The target was the beta subunit of a C-deglycosylation enzyme from Intrasporangiaceae, possibly just one domain of it. The site combined several loops with a stretch of strand.

Target sequence: MGWELREDALGAAPRGFSLRVGLPWMRSLPLSCVLQLAVTIDGRRLSDTDLRVRLHGLERSLTELAASTEWWFVQDRLVVTGPLDVCHGREHEVEVSMQLLLPYLSAGPGQAAVLPFQLRRRLRLGDSTHPGTFRDVS

The starting minibinder, 86 residues long: HLFKKLSKKEKKLLKIFKNITKDFKEELEEEYKEKNEDFDEEEYEYYFKKKYKKLAEIFKNIIESMGFGNSFFSFVDDNLYDEFFQ

Modelled complex:
Amino acid sequence: MGWELREDALGAAPRGFSLRVGLPWMRSLPLSCVLQLAVTIDGRRLSDTDLRVRLHGLERSLTELAASTEWWFVQDRLVVTGPLDVCHGREHEVEVSMQLLLPYLSAGPGQAAVLPFQLRRRLRLGDSTHPGTFRDVS
Amino acid sequence: HLFKKLSKKEKKLLKIFKNITKDFKEELEEEYKEKNEDFDEEEYEYYFKKKYKKLAEIFKNIIESMGFGNSFFSFVDDNLYDEFFQ
Repeated sequence: MGWELREDALGAAPRGFSLRVGLPWMRSLPLSCVLQLAVTIDGRRLSDTDLRVRLHGLERSLTELAASTEWWFVQDRLVVTGPLDVCHGREHEVEVSMQLLLPYLSAGPGQAAVLPFQLRRRLRLGDSTHPGTFRDVS
Repeated sequence: HLFKKLSKKEKKLLKIFKNITKDFKEELEEEYKEKNEDFDEEEYEYYFKKKYKKLAEIFKNIIESMGFGNSFFSFVDDNLYDEFFQ
């Protein structure tokens, strides 16, 4: 269970870092079902207002996710960027947390199930910035 | 019975996992029936077991990230498997 954050998931970006994140669920979900997305690098939690999310070439702020009509497919990598410089040649402790709303599943009368996910891995700055260099299909 | 020794948080999580597994099983049955003209219960059971293993790994990771022990995961896995296969 390491396909959500692969070895080359962490990269450098013009605005600091980029991080490719695989869907931690077995079924594709609307992007509006991704709640409380947060990224922590080396113990430093990025501000929600600093994070940008790109999927299929379209970049969004975290507040724009709720209105998105786009789907995060099981083979897709969500690209999260933020203004924190990462050092080449070092491992960084990366943590991604989110909640996934499962709209097809009841948690009680009139309530959909929401599941917490926490992805944690030590990552070295990779040479690849391509979201498609790794795909989790199965 | 280990179930009666579970904390309130563990019982709540188990109920959510049971609901997810039930929904997952129902969807797989529909998917299998759409792809196969003849329904073979033994073939379906092997098909479901393979897909269930992936779901169980996700449950394990959630349990670990919330700080619960491996004994709870083993209990959850056994309970869900027995409930939906036997």

Every statement about binding here was inferred from predicted structures, and nothing was measured.

At the start, the binder's first helix laid Ile20, Asp23, Phe24 and Glu27 against the target's loop residues Trp25, Met26, Arg27 and Leu105. Its second helix reached Trp25 and Met26 too, then ran along the target's strand from Leu115 to Gln118. Each candidate was made from the current lead, initially this design, and compared with it.

The first candidate, Lys51Val, was expected to reduce affinity. The binder's Lys51, in the second helix, only grazed the target's Met26, yet with valine the complex could not be placed reliably. So light a contact did little to explain the loss.

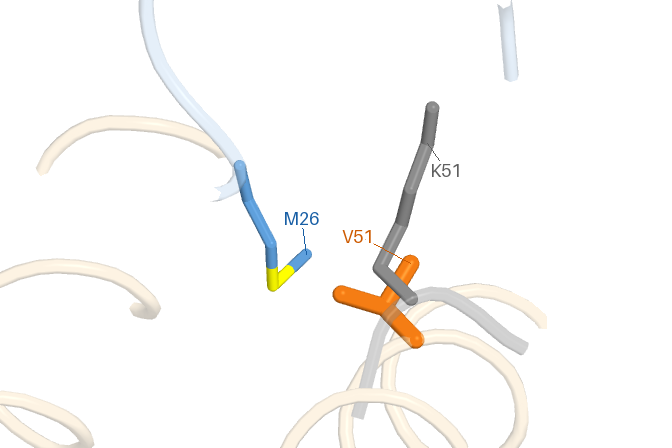
Lys51Val overlaid on the earlier design's pose near Met26, with the old side chain gray, the new one orange and target residues blue. These views use one predicted model apiece and draw its polar contacts as dashes; some don't hold up in repeat predictions, and the text doesn't count them.

With Asp23Phe, in the first helix, predicted affinity rose. Aspartate had rested against the target's Leu105, a charged group beside a greasy one. Phenylalanine kept that contact and added the target's Tyr104, while the binder's Phe24 picked up the target's Arg27. An aromatic ring probably suited this hydrophobic patch better, and the candidate became the current lead.

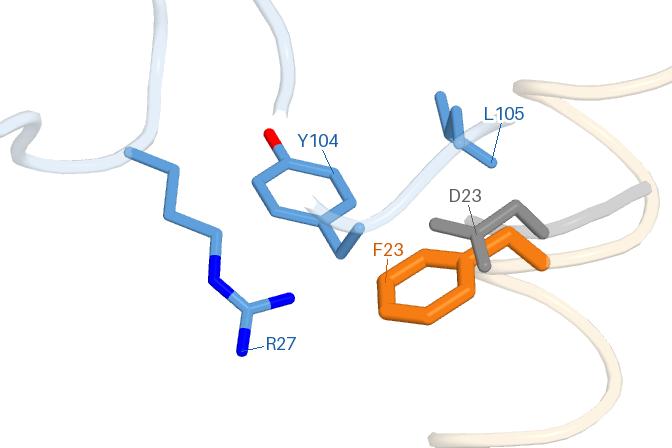
Asp23Phe with the target's Arg27, Tyr104 and Leu105.

Ile58Met was predicted to diminish binding sharply. From the second helix, isoleucine had nestled among the target's Trp25, Met26 and Phe117, and methionine left no trustworthy binding arrangement. Both are hydrophobic, so the difference may have lain in shape, with a compact, branched side chain giving way to a long, flexible one.

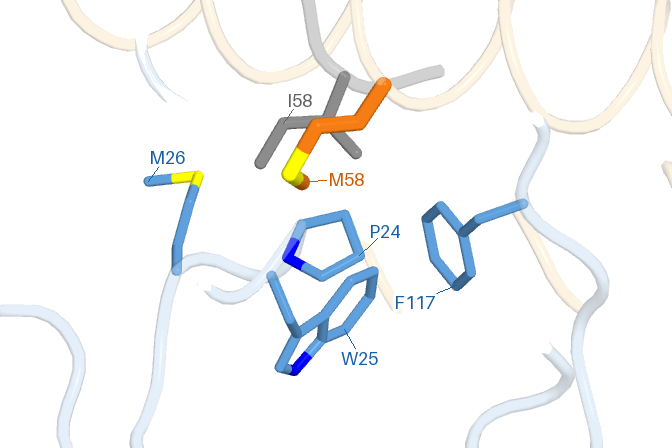
Ile58Met with the target's Pro24, Trp25, Met26 and Phe117.

Predicted affinity fell steeply with Glu27Arg. The binder's Glu27, in the first helix, had formed a salt bridge with the target's Arg27, and after the mutation the binder's placement became uncertain. Swapping an attraction for two neighboring positive charges was a plausible cost in this lead.

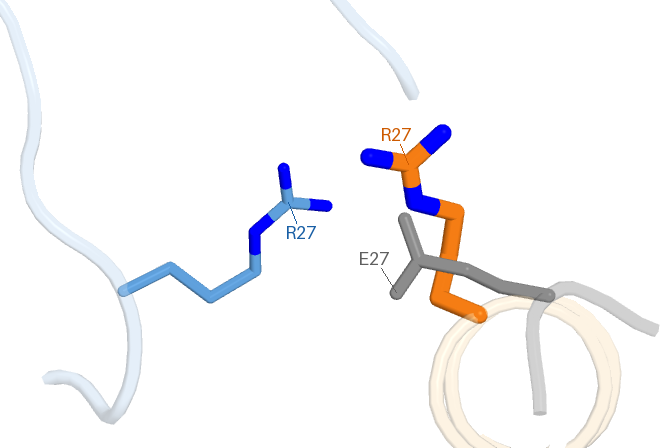
Glu27Arg beside the target's Arg27.

Glu27Asn was also expected to reduce affinity greatly, and again no dependable complex emerged. Neutral asparagine could neither repel the target's Arg27 nor form a salt bridge with it, which suggested that this lead relied on the attraction itself.

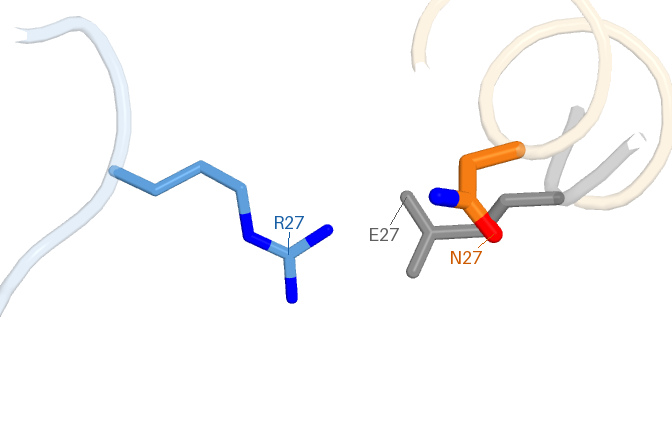
Glu27Asn beside the target's Arg27.

For Lys51Arg, predicted affinity dropped. Arginine preserved the positive charge of the lysine that skimmed the target's Met26, but the binder no longer had a well-defined position. Charge alone evidently did not account for the preference for lysine, and the contacts offered no clear alternative.

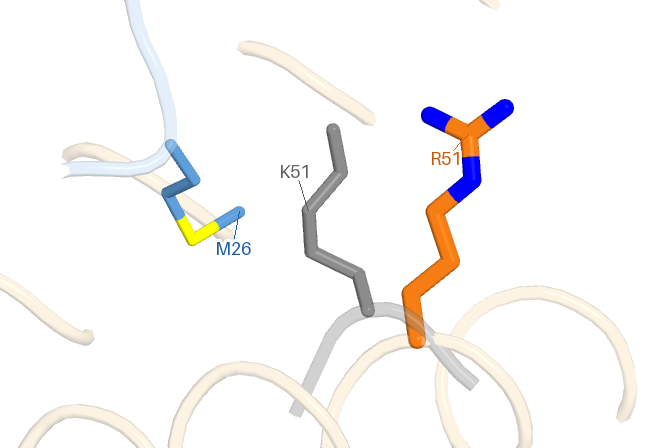
Lys51Arg overlaid on the earlier design's pose near the target's Met26.

The combination Ile16Tyr + Glu27Asp + Ile58Leu was predicted to diminish binding severely. In the current lead, Ile16 of the first helix touched the target's Ala107, Glu27 paired with its Arg27, and Ile58 sat among its Trp25, Met26 and Phe117. The candidate enlarged the first side chain, shortened the second and moved the branch of the third. No reliable complex resulted, and the blame could not be assigned to any one mutation.

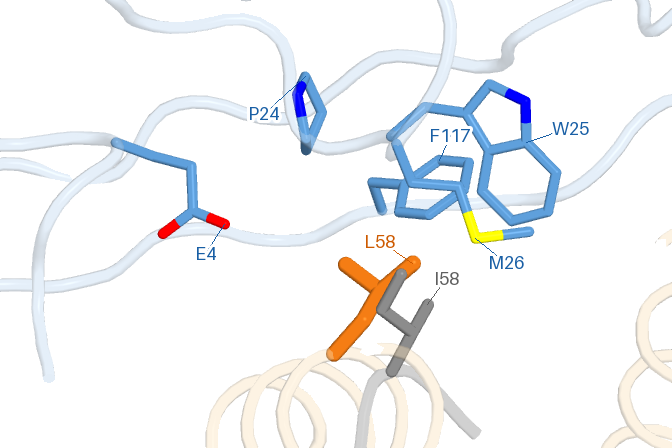
Ile58Leu with the target's Glu4, Pro24, Trp25, Met26 and Phe117.

Asn19Lys was expected to enhance affinity. In the first helix, asparagine had only brushed the target's Leu105 and Ser106. The longer lysine made a hydrogen bond to the backbone of Ser106, and the binder's Phe17 came to rest on the target's Leu115. Reaching an exposed loop backbone may have helped seat the helix. This candidate took over as the current lead, carrying Phe23 and Lys19.

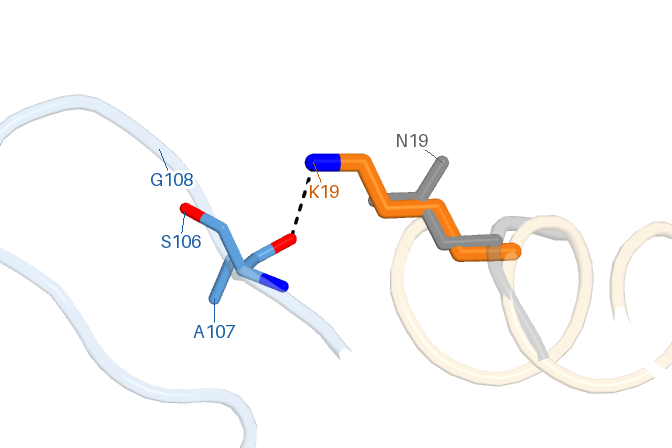
Asn19Lys with the target's Ser106, Ala107 and Gly108.

Ser65Lys lowered predicted affinity. Serine, in the second helix, had made only glancing contact with the target's Gln118, and lysine leaned on it more fully. However, the binder's Phe17 and Ile20 lost the target's Leu115, and the binder's Leu55 lost the target's Trp25. Accommodating a long side chain against the strand seemed to cost hydrophobic contact elsewhere.

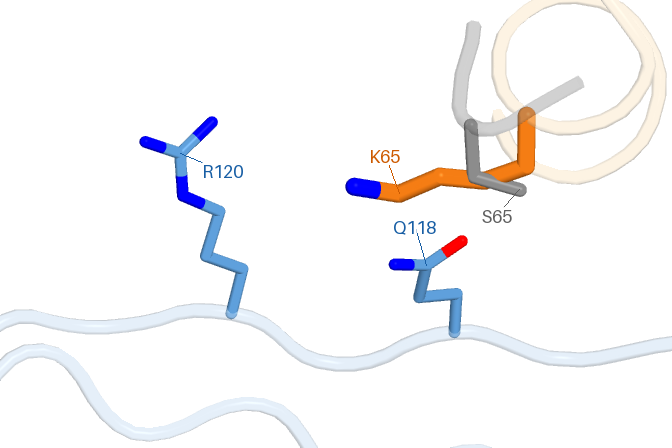
Ser65Lys with the target's Gln118 and Arg120.

Ser65Thr left predicted affinity essentially unchanged. Threonine fitted against the target's Pro116, Phe117 and Gln118 and hydrogen bonded to the Gln118 backbone. The binder's Asn61 bonded to that backbone too, and its Lys54 reached the target's Trp3. In exchange, the binder's Phe17 and Ile20 left the target's Leu115, and Ile20 also left Leu102. Gains and losses apparently balanced, and the current lead stayed.

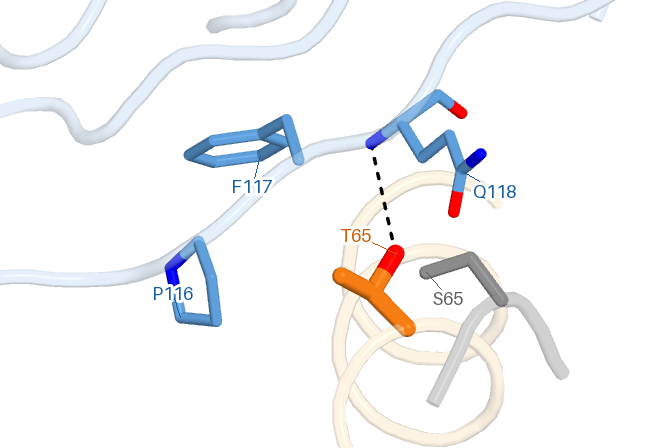
Ser65Thr with the target's Pro116, Phe117 and Gln118.

Together, Lys54Arg + Ile62Val + Ser65Thr were predicted to boost binding. All three lay in the second helix. Where lysine had touched the target's Met26, arginine also lay against Trp3, formed a salt bridge with Glu4 and hydrogen bonded to the backbone of Leu23, as its broad, charged tip is well built to do. The smaller Val62 kept the target's Leu115 and Phe117 but gave up Pro116. Thr65 and Asn61 again bonded to the target's Gln118 backbone, while the binder's Ile58 gained the target's Pro24, and Asn61 gained Phe117.

The first helix loosened somewhat, losing the Lys19 hydrogen bond and contacts from Phe17 and Ile20. Since Ser65Thr alone had been neutral, the benefit presumably involved one or both of the other mutations, but neither was isolated. All three entered the current lead.

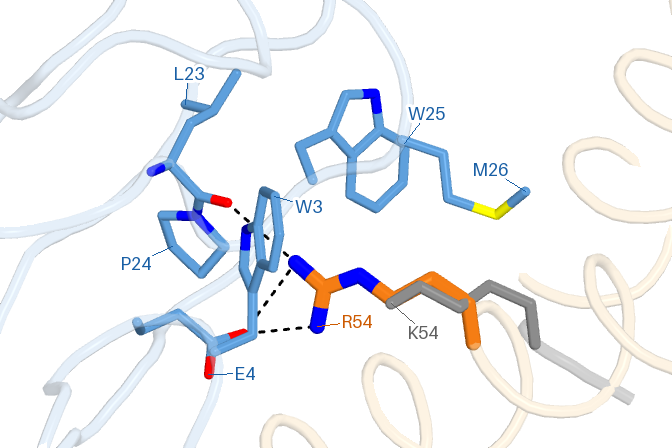
Lys54Arg with the target's Trp3, Glu4, Leu23, Pro24, Trp25 and Met26.

Leu28Ile made no real difference to predicted affinity. Neither side chain at this first-helix position kept steady contact with the target, so the interface had little reason to respond. The mutation was not kept.

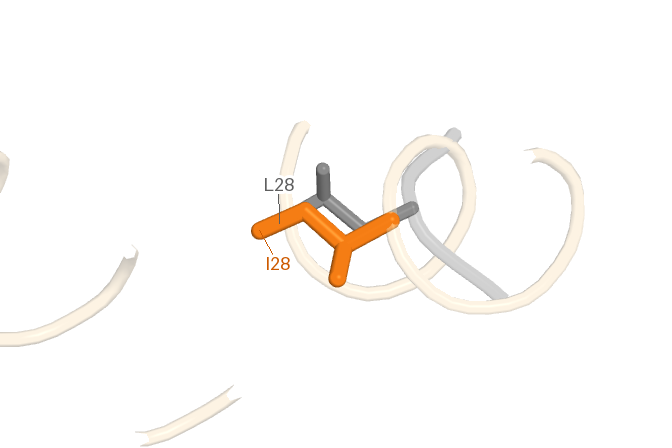
Leu28Ile, with no target residue near enough to be drawn.

With Ile16Leu, predicted affinity held about level. The side chain traded the target's Ala107 for Ala113, and the binder's Lys19 recovered its bond to the target's Ser106 backbone. One small hydrophobic contact seemed as good as another, and the current lead retained isoleucine.

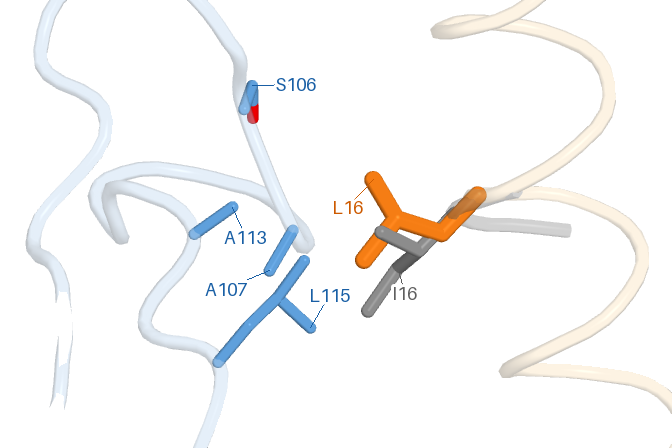
Ile16Leu with the target's Ser106, Ala107, Ala113 and Leu115.

Thr65Leu was expected to reduce affinity. Leucine still covered the target's Pro116, Phe117 and Gln118, but had no hydroxyl to bond with the strand's backbone. The binder's Arg54 also lost its bond to the target's Leu23, Ile58 lost Pro24, and Asn61 lost Phe117. Renewed contacts from the binder's Lys19 and Val62 did not compensate. As with lysine here, a larger side chain may have unsettled the helix.

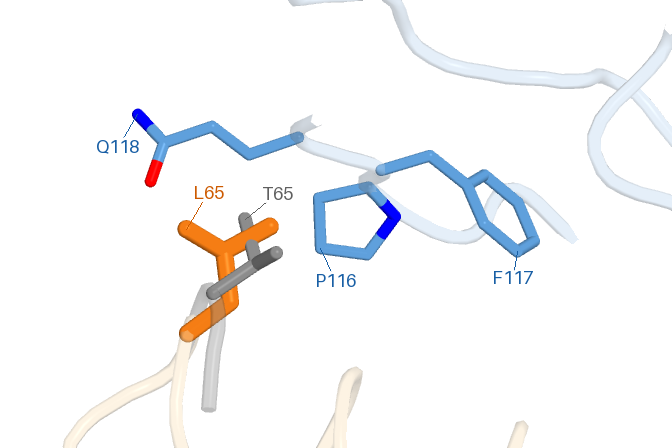
Thr65Leu with the target's Pro116, Phe117 and Gln118.

Glu27Asp, now on its own, was predicted to leave binding much as it was, and was not adopted. The shorter acid still made the salt bridge with the target's Arg27. This cast suspicion on the other two mutations in the earlier combination, although the current lead had changed since then.

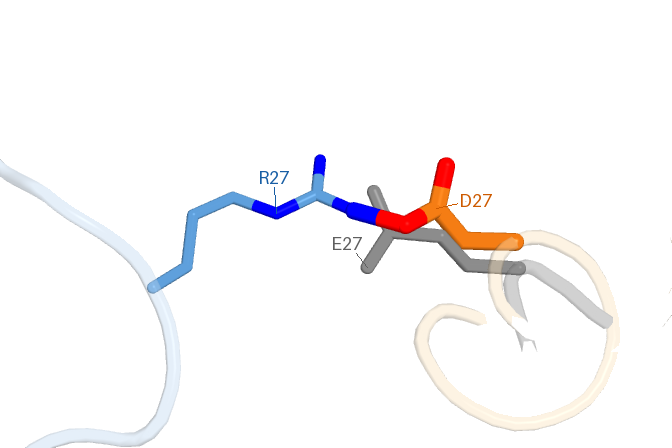
Glu27Asp beside the target's Arg27.

Predicted affinity scarcely moved with Ile16Val. The smaller side chain left the target's Ala107 and only just reached Ala113. This contact at the edge of the interface appeared to contribute little, and the current lead stood.

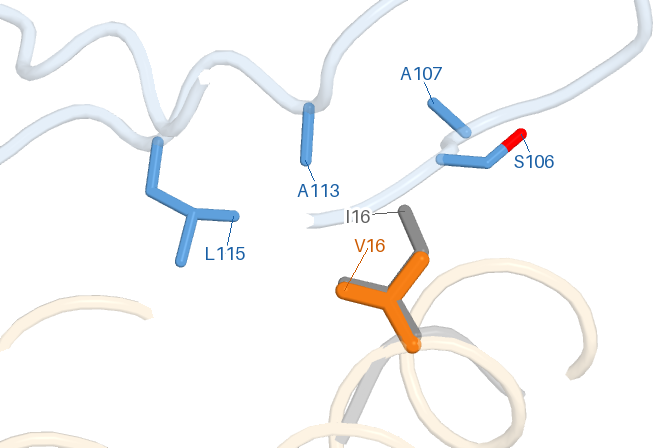
Ile16Val with the target's Ser106, Ala107, Ala113 and Leu115.

Asn61Ser was predicted to diminish binding. From the second helix, asparagine had both lain against the target's Phe117 and hydrogen bonded to the Gln118 backbone. Serine merely skimmed Phe117 and Leu119. Though also polar, it was probably too short to do either job.

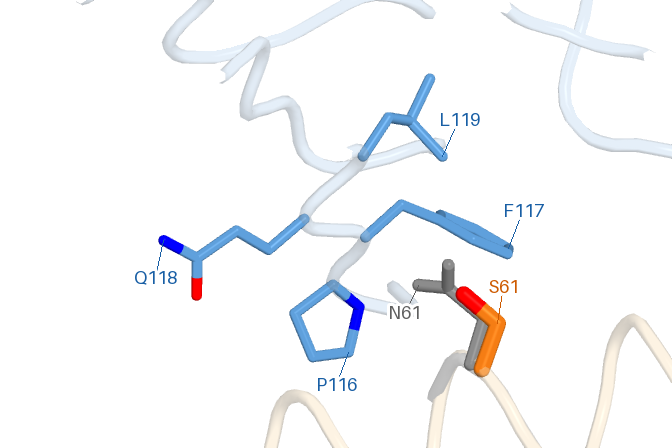
Asn61Ser with the target's Pro116, Phe117, Gln118 and Leu119.

Phe24Leu sent predicted affinity far down. The binder's phenylalanine, in the first helix, had spanned the target's Trp25, Met26 and Arg27, whereas leucine held only Met26. The binder's Ile58 also slipped off the target's Pro24. The loop seemed to need the breadth of a ring, beyond simple hydrophobicity.

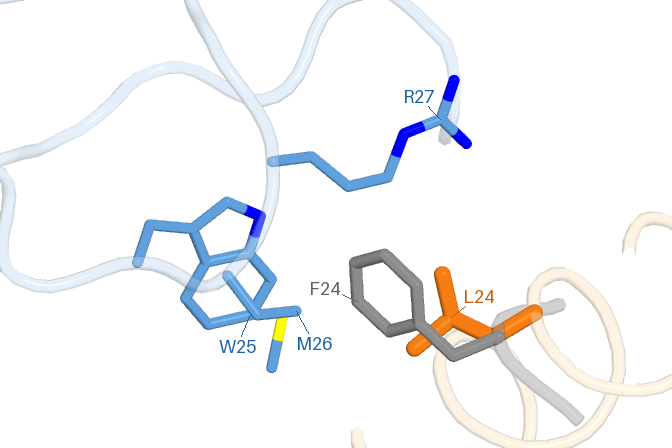
Phe24Leu with the target's Trp25, Met26 and Arg27.

Glu27Lys was expected to have little effect on affinity. The salt bridge disappeared, leaving lysine in only faint contact with the target's Arg27, while the binder's Lys19 regained its bond to the target's Ser106. Given the steep predicted losses with arginine and asparagine, this argued against any fixed need for an acid. Perhaps the interface had by now gained enough other support to spare the bridge, though the contacts could not settle that. The current lead kept glutamate.

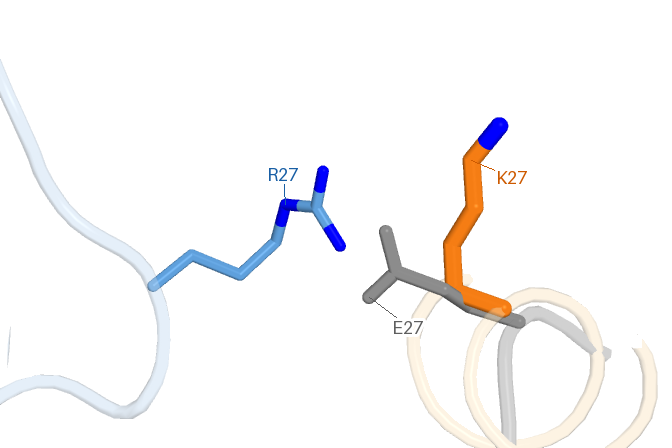
Glu27Lys beside the target's Arg27.

The best design overall was therefore the one carrying Asn19Lys + Asp23Phe + Lys54Arg + Ile62Val + Ser65Thr. It was expected to bind far more strongly than the starting design, and its interface was predicted with confidence.

Final sequence: HLFKKLSKKEKKLLKIFKKITKFFKEELEEEYKEKNEDFDEEEYEYYFKKKYKRLAEIFKNVIETMGFGNSFFSFVDDNLYDEFFQ

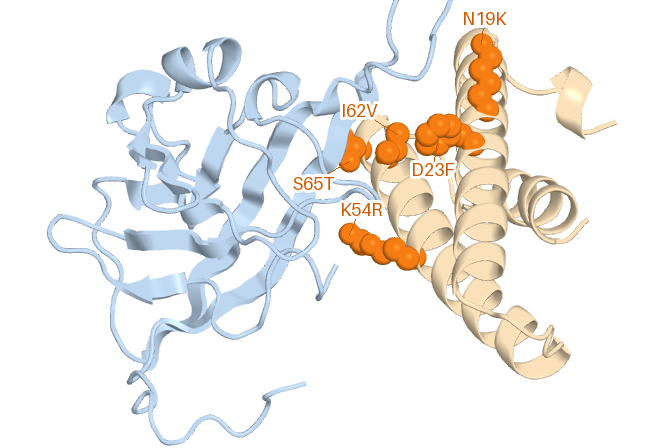
The whole final complex, with the target pale blue, the binder pale orange and side chains that differ from the start as orange spheres.

What the predictions favored against this target was, above all, closely fitted hydrophobic cover for its loop from Pro24 to Arg27. On the binder, that meant an aromatic ring at 24 and isoleucine at 58, supported by Ile20 and Leu55, with phenylalanine at 23 over the target's Leu105. Along the target's strand, they favored a branched hydrophobic residue at binder position 62, Met66 against the target's Pro116, and modest polar side chains, asparagine at 61 and threonine or serine at 65, near the Gln118 backbone.

Around that core, the binder's Arg54 suited the target's Trp3 and Glu4, although it was only tested with other mutations. Lysine was preferred at binder positions 19 and 51, and an acid at 27 was the safest partner for the target's Arg27, if dispensable in the improved design. Positions 16 and 28 tolerated conservative swaps. The predictions argued against shrinking Phe24 or Asn61, putting methionine at 58, replacing Lys51 with valine or arginine, and crowding the strand with a large side chain at 65.